# Tuning a minibinder against a PRORP repeat region

The target is the pentacotripeptide-repeat region of a PRORP domain-containing protein from Mesangiospermae.

Target sequence: MVEKVVGLYSEHGKVEEMEELLSTVVESGQAVTVLSRVNSGIIRMYATLNRLDDVEYSVGRMLKQGLSFRCADDVEKVICCYFRVEAYDRLDLFLEHIKRSHKLTKSTYDSLVAGYGRAGLSQRLDTVIKDMELAGVR

Starting binder: MSEEEKEEEKRREEIKKRLLKEAKKLLEKVKEAKETGNEEEAKEVKRKLKRLLFFIEIMFPDAVEEVEELKKELEEVN

Co-folded model of the target and the binder:
Amino acid sequence: MVEKVVGLYSEHGKVEEMEELLSTVVESGQAVTVLSRVNSGIIRMYATLNRLDDVEYSVGRMLKQGLSFRCADDVEKVICCYFRVEAYDRLDLFLEHIKRSHKLTKSTYDSLVAGYGRAGLSQRLDTVIKDMELAGVR
Amino acid sequence: MSEEEKEEEKRREEIKKRLLKEAKKLLEKVKEAKETGNEEEAKEVKRKLKRLLFFIEIMFPDAVEEVEELKKELEEVN
């Protein structure tokens, strides 16, 4: 039920409703899985809306709640938002920060390689490829 | 510290300074919007500034003192 409501709000850009839902979940002390799903929905919604400021705020809020990203797809949605907005310095900070607590997957590295390649950012592309090799990701 | 680590830290410090400078610029924009009676712009710029300050605080724990000073200045603009 929560997942369907989150999906509907995200699809229709119901920003206030999603933020109210998160507040309700936090105040009621709902299970970590419910909190994690609502945070994921909010992050994905803001990423779809190209609202990078709100994406970053929502990620930071989630991390302060003691949660991590549910799946690589959520990380990749955030990365795509960085590329759409062309905020590469901030993307560098985001990646450095989340790598402290997350091991990036092959699919996430593939997304970075593709994005940097399309943007013509050869130095960042070389750095990502080196990072993949050091991390042992194939 | 390796050479790569020194270069990353230098670049990271440059980004921090630029973000703090942007935060100060947004604070001035809030003040200007308030002075000209543009309450809707003041509200939107204030929202953006609060979000940027939160980002800086998370990414740069060593900037917390400067972030708190900017937050206090923002509260005084009310």

Nothing here is measured in a lab: every structure and every outcome is a computer prediction.

## 1. R11L and F55L

In the starting binder, our initial baseline, Arg11 on helix 1 forms salt bridges with target Asp89 and Asp92, while Phe55 on helix 2 rests against target Glu56, Arg90 and Leu93. Following R11L and F55L, predicted binding is sharply reduced. The variant cannot be placed reliably on the target, so its contacts are unknown.

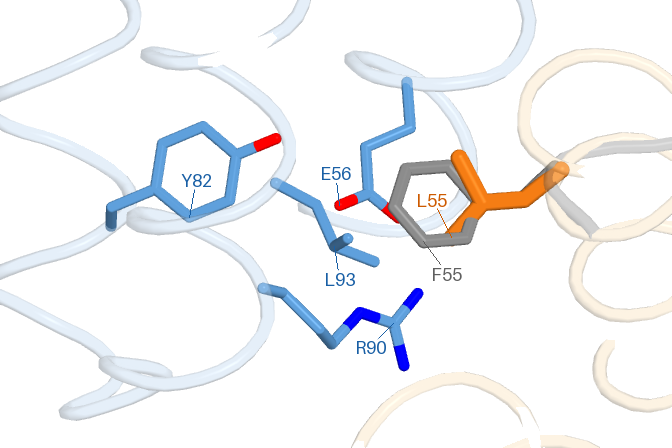
F55L near target Glu56, Tyr82, Arg90 and Leu93, with the old side chain gray, the new one orange and target residues blue. Throughout, dashed lines are the polar contacts of just the one model drawn; a bond that most other predictions lack is treated as absent in the text.

## 2. R51Y and F54W

On helix 2, binder Arg51 pairs with target Asp54 and touches Asp53 and Tyr57. Binder Phe54 covers target Tyr57, Gly60 and Lys64. The predicted outcome of R51Y and F54W is a large loss in binding. No dependable binding arrangement emerges; the new rings may fit poorly, but neither is tested alone.

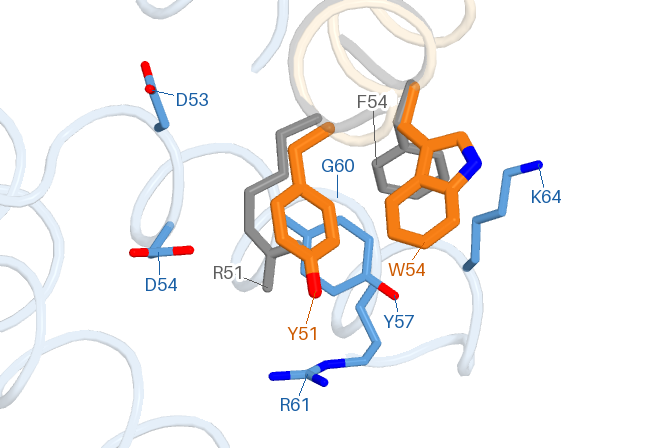
R51Y and F54W, overlaid on the baseline pose beside target Asp54, Tyr57, Gly60 and Lys64.

## 3. E57W and F60E

Binder Glu57, on helix 2, grazes target Lys64, and the binder's loop residue Phe60 leans on target Leu93. The variant with E57W and F60E is predicted to bind far more weakly than the baseline. Its placement is uncertain. Putting a charge beside a hydrophobic leucine is one possible cost.

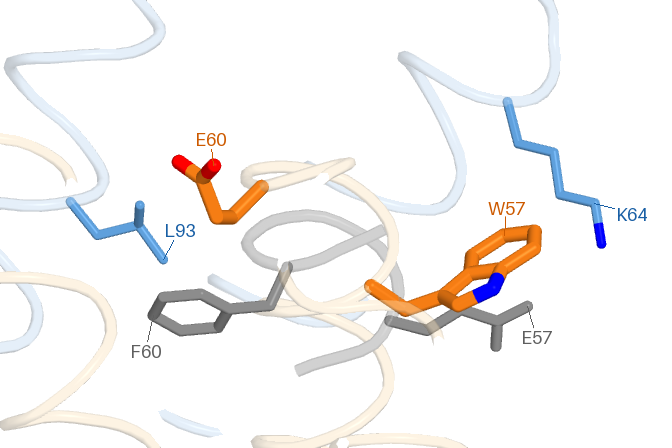
E57W and F60E with target Lys64 and Leu93.

## 4. R51H and L52R

Binder Arg51 bridges to target Asp54, while its helix neighbor Leu52 only brushes target Arg90. Evaluated together, R51H and L52R help predicted binding, and both enter the baseline.

His51 hydrogen-bonds to target Asp54 and stays against Asp53 and Tyr57. Arg52 forms a salt bridge with target Asp53 and lies along Arg90 despite their like charges. Binder Leu19 and Lys48 also gain contacts with target Arg90 and Asp53, respectively. Polar bonds to both aspartates may explain the gain, though neither substitution can take sole credit.

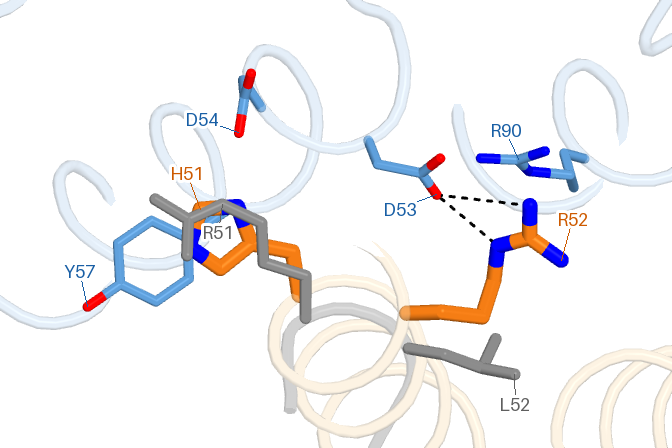
R51H and L52R with target Asp53, Asp54, Tyr57 and Arg90.

## 5. R47S and F55Y

On helix 2, binder Arg47 hydrogen-bonds to target Tyr46 and pairs with Asp54, while binder Phe55 touches target Glu56, Arg90 and Leu93. Following R47S and F55Y, modelled binding drops steeply.

Ser47 makes no lasting contact, Tyr55 keeps only target Glu56, and binder His51 and Arg52 lose some packing. Serine is probably too short to replace arginine, and tyrosine's hydroxyl may displace the ring.

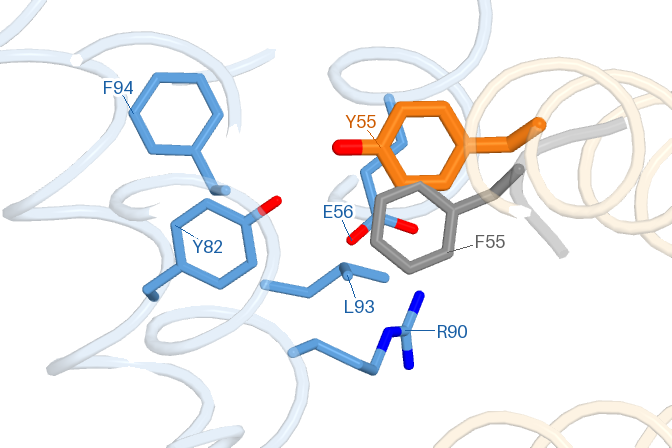
F55Y among target Glu56, Tyr82, Arg90, Leu93 and Phe94.

## 6. I58D

Binder Ile58, late in helix 2, sits against target Gly60 and His97. The computed outcome of I58D is a large improvement in binding, and it joins the baseline. Asp58 trades that packing for a salt bridge with target Lys64, suggesting that a complementary charge is worth more here than hydrophobic bulk.

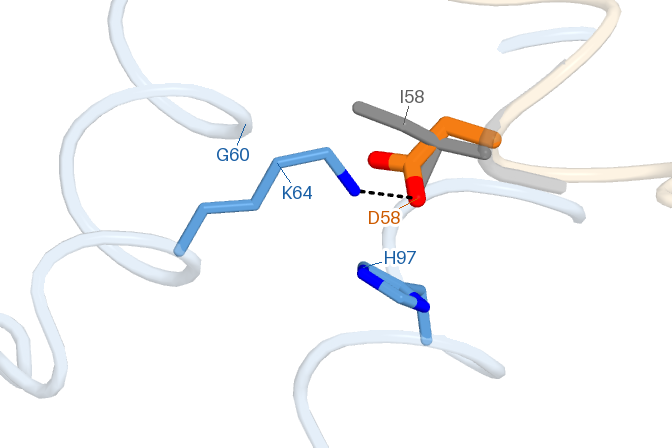
I58D with target Gly60, Lys64 and His97.

## 7. D58G and M59L

Binder Asp58 pairs with target Lys64, and the adjacent Met59 lies against target Leu93 and His97. With D58G and M59L, the binder is expected to be much weaker than the baseline.

Gly58 loses the salt bridge. Leu59 keeps methionine's partners, but binder Phe55 parts from target Arg90 and Leu93. The missing charge likely matters, and glycine may also loosen the helix.

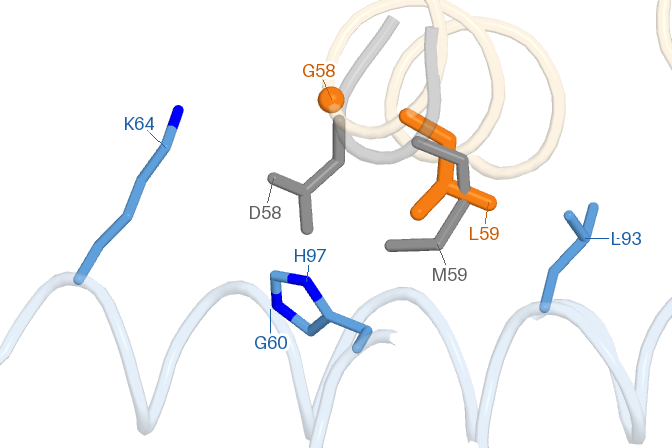
D58G and M59L with target Gly60, Lys64, Leu93 and His97.

## 8. R11S and I15M

On helix 1, binder Arg11 pairs with target Asp89, and binder Ile15 touches target Asp89 and Leu93. Together, R11S and I15M badly hurt predicted binding.

Met15 keeps isoleucine's partners and adds target Arg90, but Ser11 has no stable contact. Losing the salt bridge is a plausible cause, although the two effects cannot be separated.

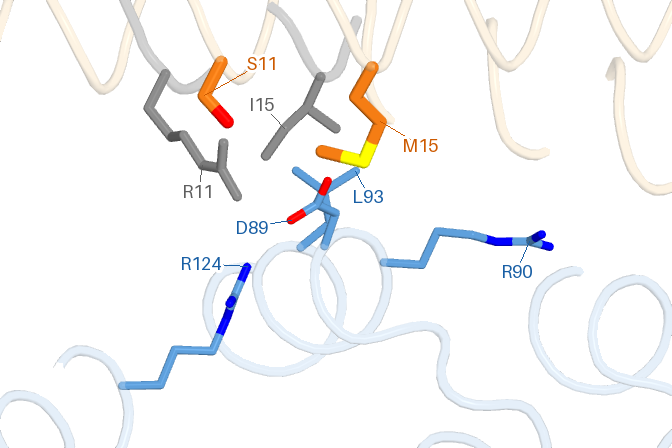
R11S and I15M with target Asp89, Arg90, Leu93 and Arg124.

## 9. L19E and F60I

Binder Leu19, on helix 1, touches target Arg90, and binder Phe60 touches target Leu93. Following L19E and F60I, computed binding is greatly reduced.

Both new side chains keep those partners, yet binder Arg11 loses its salt bridge to target Asp89. The substitutions may shift how helix 1 sits.

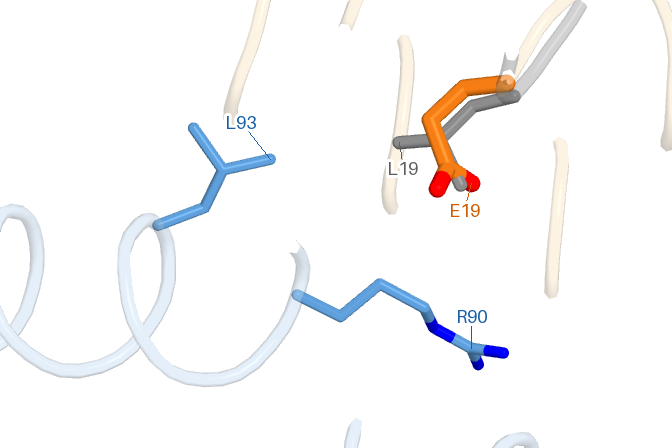
L19E with target Arg90 and Leu93.

## 10. L19E

This variant changes only binder Leu19, which lies against target Arg90. The predicted result of L19E is a large loss in binding.

Glu19 still touches Arg90 but forms no salt bridge, and binder Phe55 loses its contact with that arginine. Leucine may better suit the nonpolar stretch of the arginine side chain. Opposite charges do not pair just because they are close.

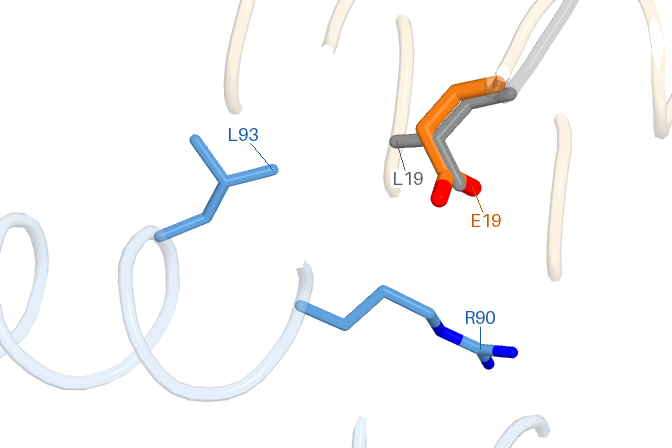
L19E alone, beside target Arg90 and Leu93.

## 11. K48Y

Binder Lys48, on helix 2, rests on target Asp53. The K48Y variant is a far weaker binder than the baseline in the prediction.

Tyr48 hardly reaches Asp53. Binder Arg47 loses its hydrogen bond to target Tyr46, and binder Arg52 and Phe55 stop packing against target Arg90. A flexible, positive side chain probably suits this acidic patch better than a rigid ring.

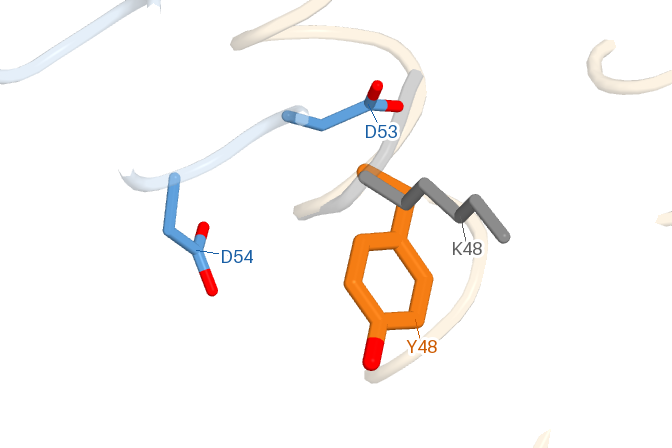
K48Y with target Asp53 and Asp54.

## 12. E8Q

Binder Glu8, on helix 1, has no consistent target contact in the baseline. E8Q neither helps nor hurts predicted binding appreciably, and Glu8 stays. Gln8 also finds no partner, which likely explains why removing the charge matters so little.

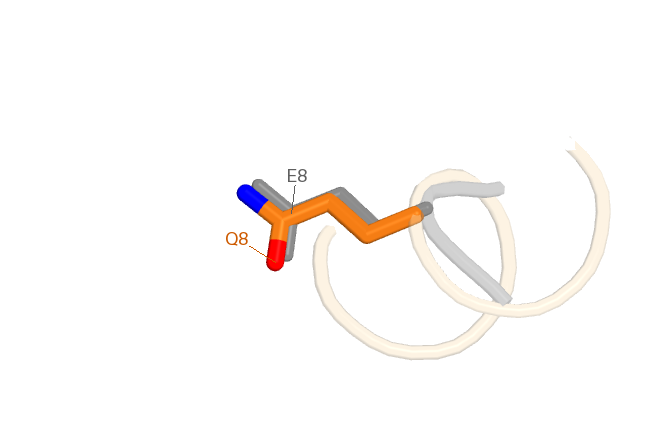
E8Q, with no target residue close enough to draw.

## 13. R11I

Binder Arg11 bridges to target Asp89 while sitting near the target's like-charged Arg124. Following R11I, modelled binding falls sharply.

Ile11 makes no lasting contact, and binder Arg52 and Phe55 lose packing against target Arg90. A new salt bridge from binder Lys43 to target Glu16 does not compensate. All the Arg11 replacements fit the idea that attraction to Asp89 outweighs repulsion from Arg124.

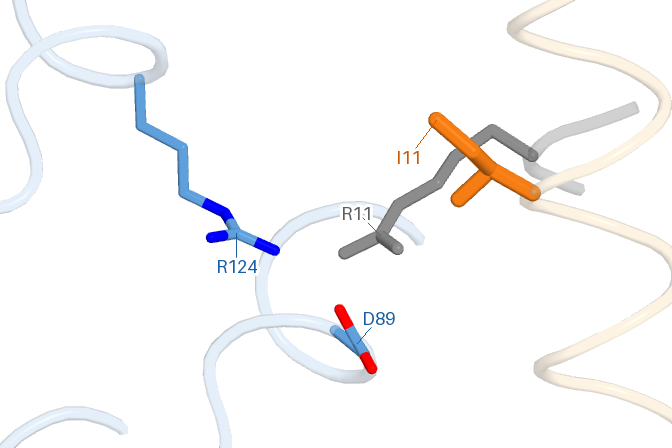
R11I with target Asp89 and Arg124.

## 14. L19E and F55Y

Binder Leu19 and Phe55 both touch target Arg90, and Phe55 also meets target Glu56 and Leu93. The computed outcome of L19E with F55Y is a large loss in binding.

Glu19 stays on Arg90, while Tyr55 again keeps only Glu56. Since L19E is damaging alone, tyrosine's share is uncertain, though its reduced packing suggests a poorer fit.

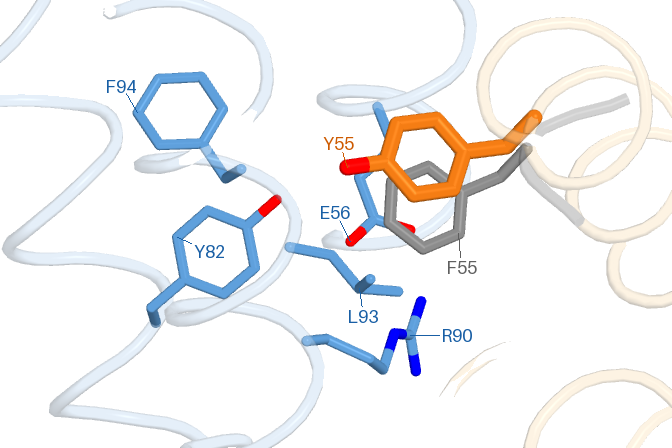
F55Y with target Glu56, Tyr82, Arg90, Leu93 and Phe94.

## 15. D58V and M59V

Binder Asp58 pairs with target Lys64, and binder Met59 meets target Leu93 and His97. The variant carrying D58V and M59V is predicted to bind much more weakly than the baseline.

Val58 swaps the salt bridge for contact with target Gly60 and His97, resembling the original isoleucine. Val59 keeps methionine's partners, but binder Phe55 loses target Arg90 and Leu93. Lost charge and disturbed packing may both contribute.

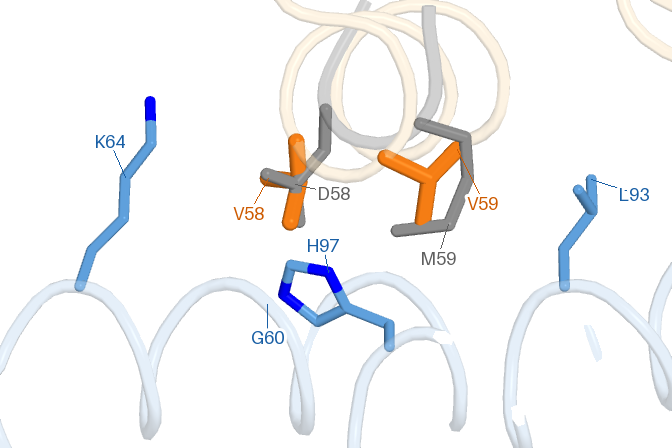
D58V and M59V with target Gly60, Lys64, Leu93 and His97.

## 16. H51R and D58V

Binder His51 hydrogen-bonds to target Asp54, and binder Asp58 bridges to target Lys64. In combination, H51R and D58V severely hurt predicted binding.

Binder Arg51 regains its salt bridge with Asp54 but sits near the target's positive Arg61. Val58 touches target Gly60 and Lys64 without a charge to offer, again pointing to the missing aspartate as a likely cost.

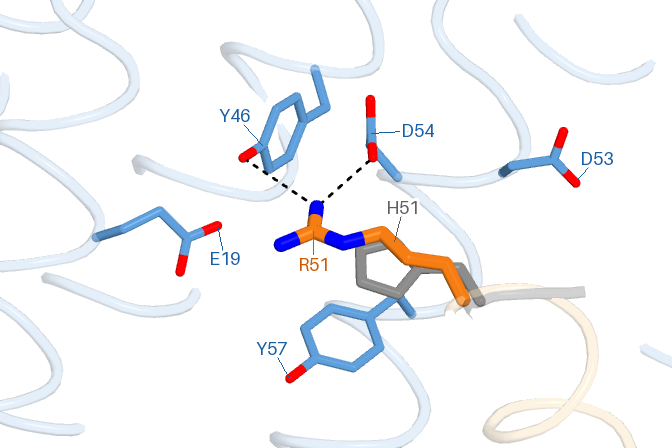
H51R with target Glu19, Tyr46, Asp53, Asp54 and Tyr57.

## 17. M59W

Binder Met59 lies against target Leu93 and His97. Following M59W, predicted binding is greatly reduced.

Trp59 keeps both partners and adds target Phe94, and binder Lys48 gains a salt bridge with target Asp53. However, binder Arg11 loses its bridge to target Asp89. The bulky ring may gain local contact at the price of shifting helix 1.

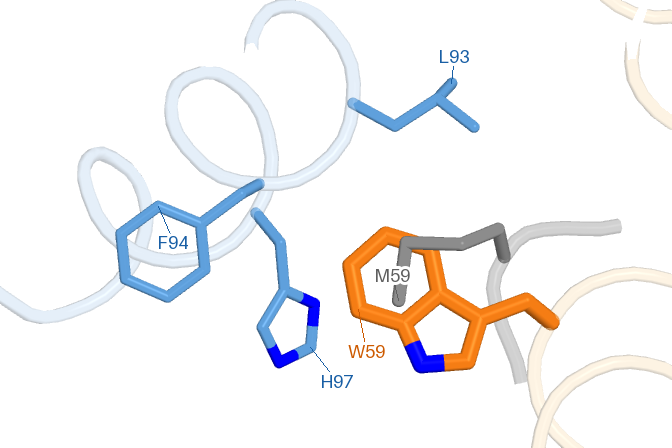
M59W with target Leu93, Phe94 and His97.

## What this target wants

The best design carries R51H, L52R and I58D, and is predicted to bind far better than the start, with a confidently modelled interface.

Final binder: MSEEEKEEEKRREEIKKRLLKEAKKLLEKVKEAKETGNEEEAKEVKRKLKHRLFFIEDMFPDAVEEVEELKKELEEVN

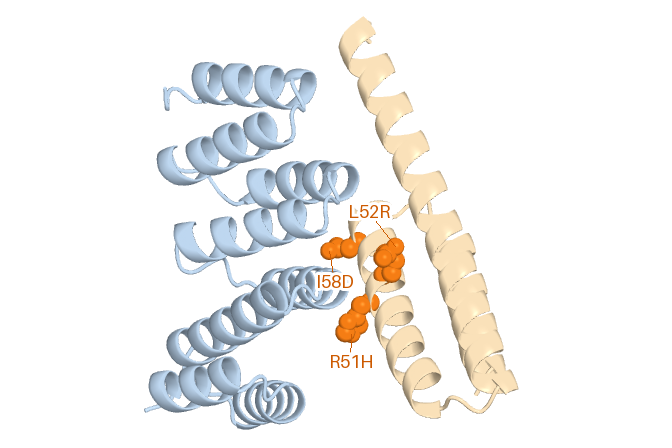
The final complex, with the target pale blue, the binder pale orange and the substituted side chains as orange spheres.

The predictions favor complementary charges around a packed center. On helix 1, binder Arg11 and Arg18 pair with target Asp89, and binder Arg12 with target Glu96. On helix 2, binder Arg47, Lys48, His51 and Arg52 offer positive or hydrogen-bonding groups to target Asp53 and Asp54. The clearest single gain is an aspartate at binder position 58, facing target Lys64.

In the center, the favored design keeps hydrophobic binder residues Ile15, Leu19, Phe55, Met59 and Phe60 around target Arg90, Leu93 and His97, with binder Phe54 over target Tyr57 and Gly60.

The predictions argue against removing the binder's charge at 11 or 58, or placing glutamate at 19, tyrosine at 48 or tryptophan at 59. Replacing any of the three interface phenylalanines also looks risky, though those substitutions are only tested in combination with others.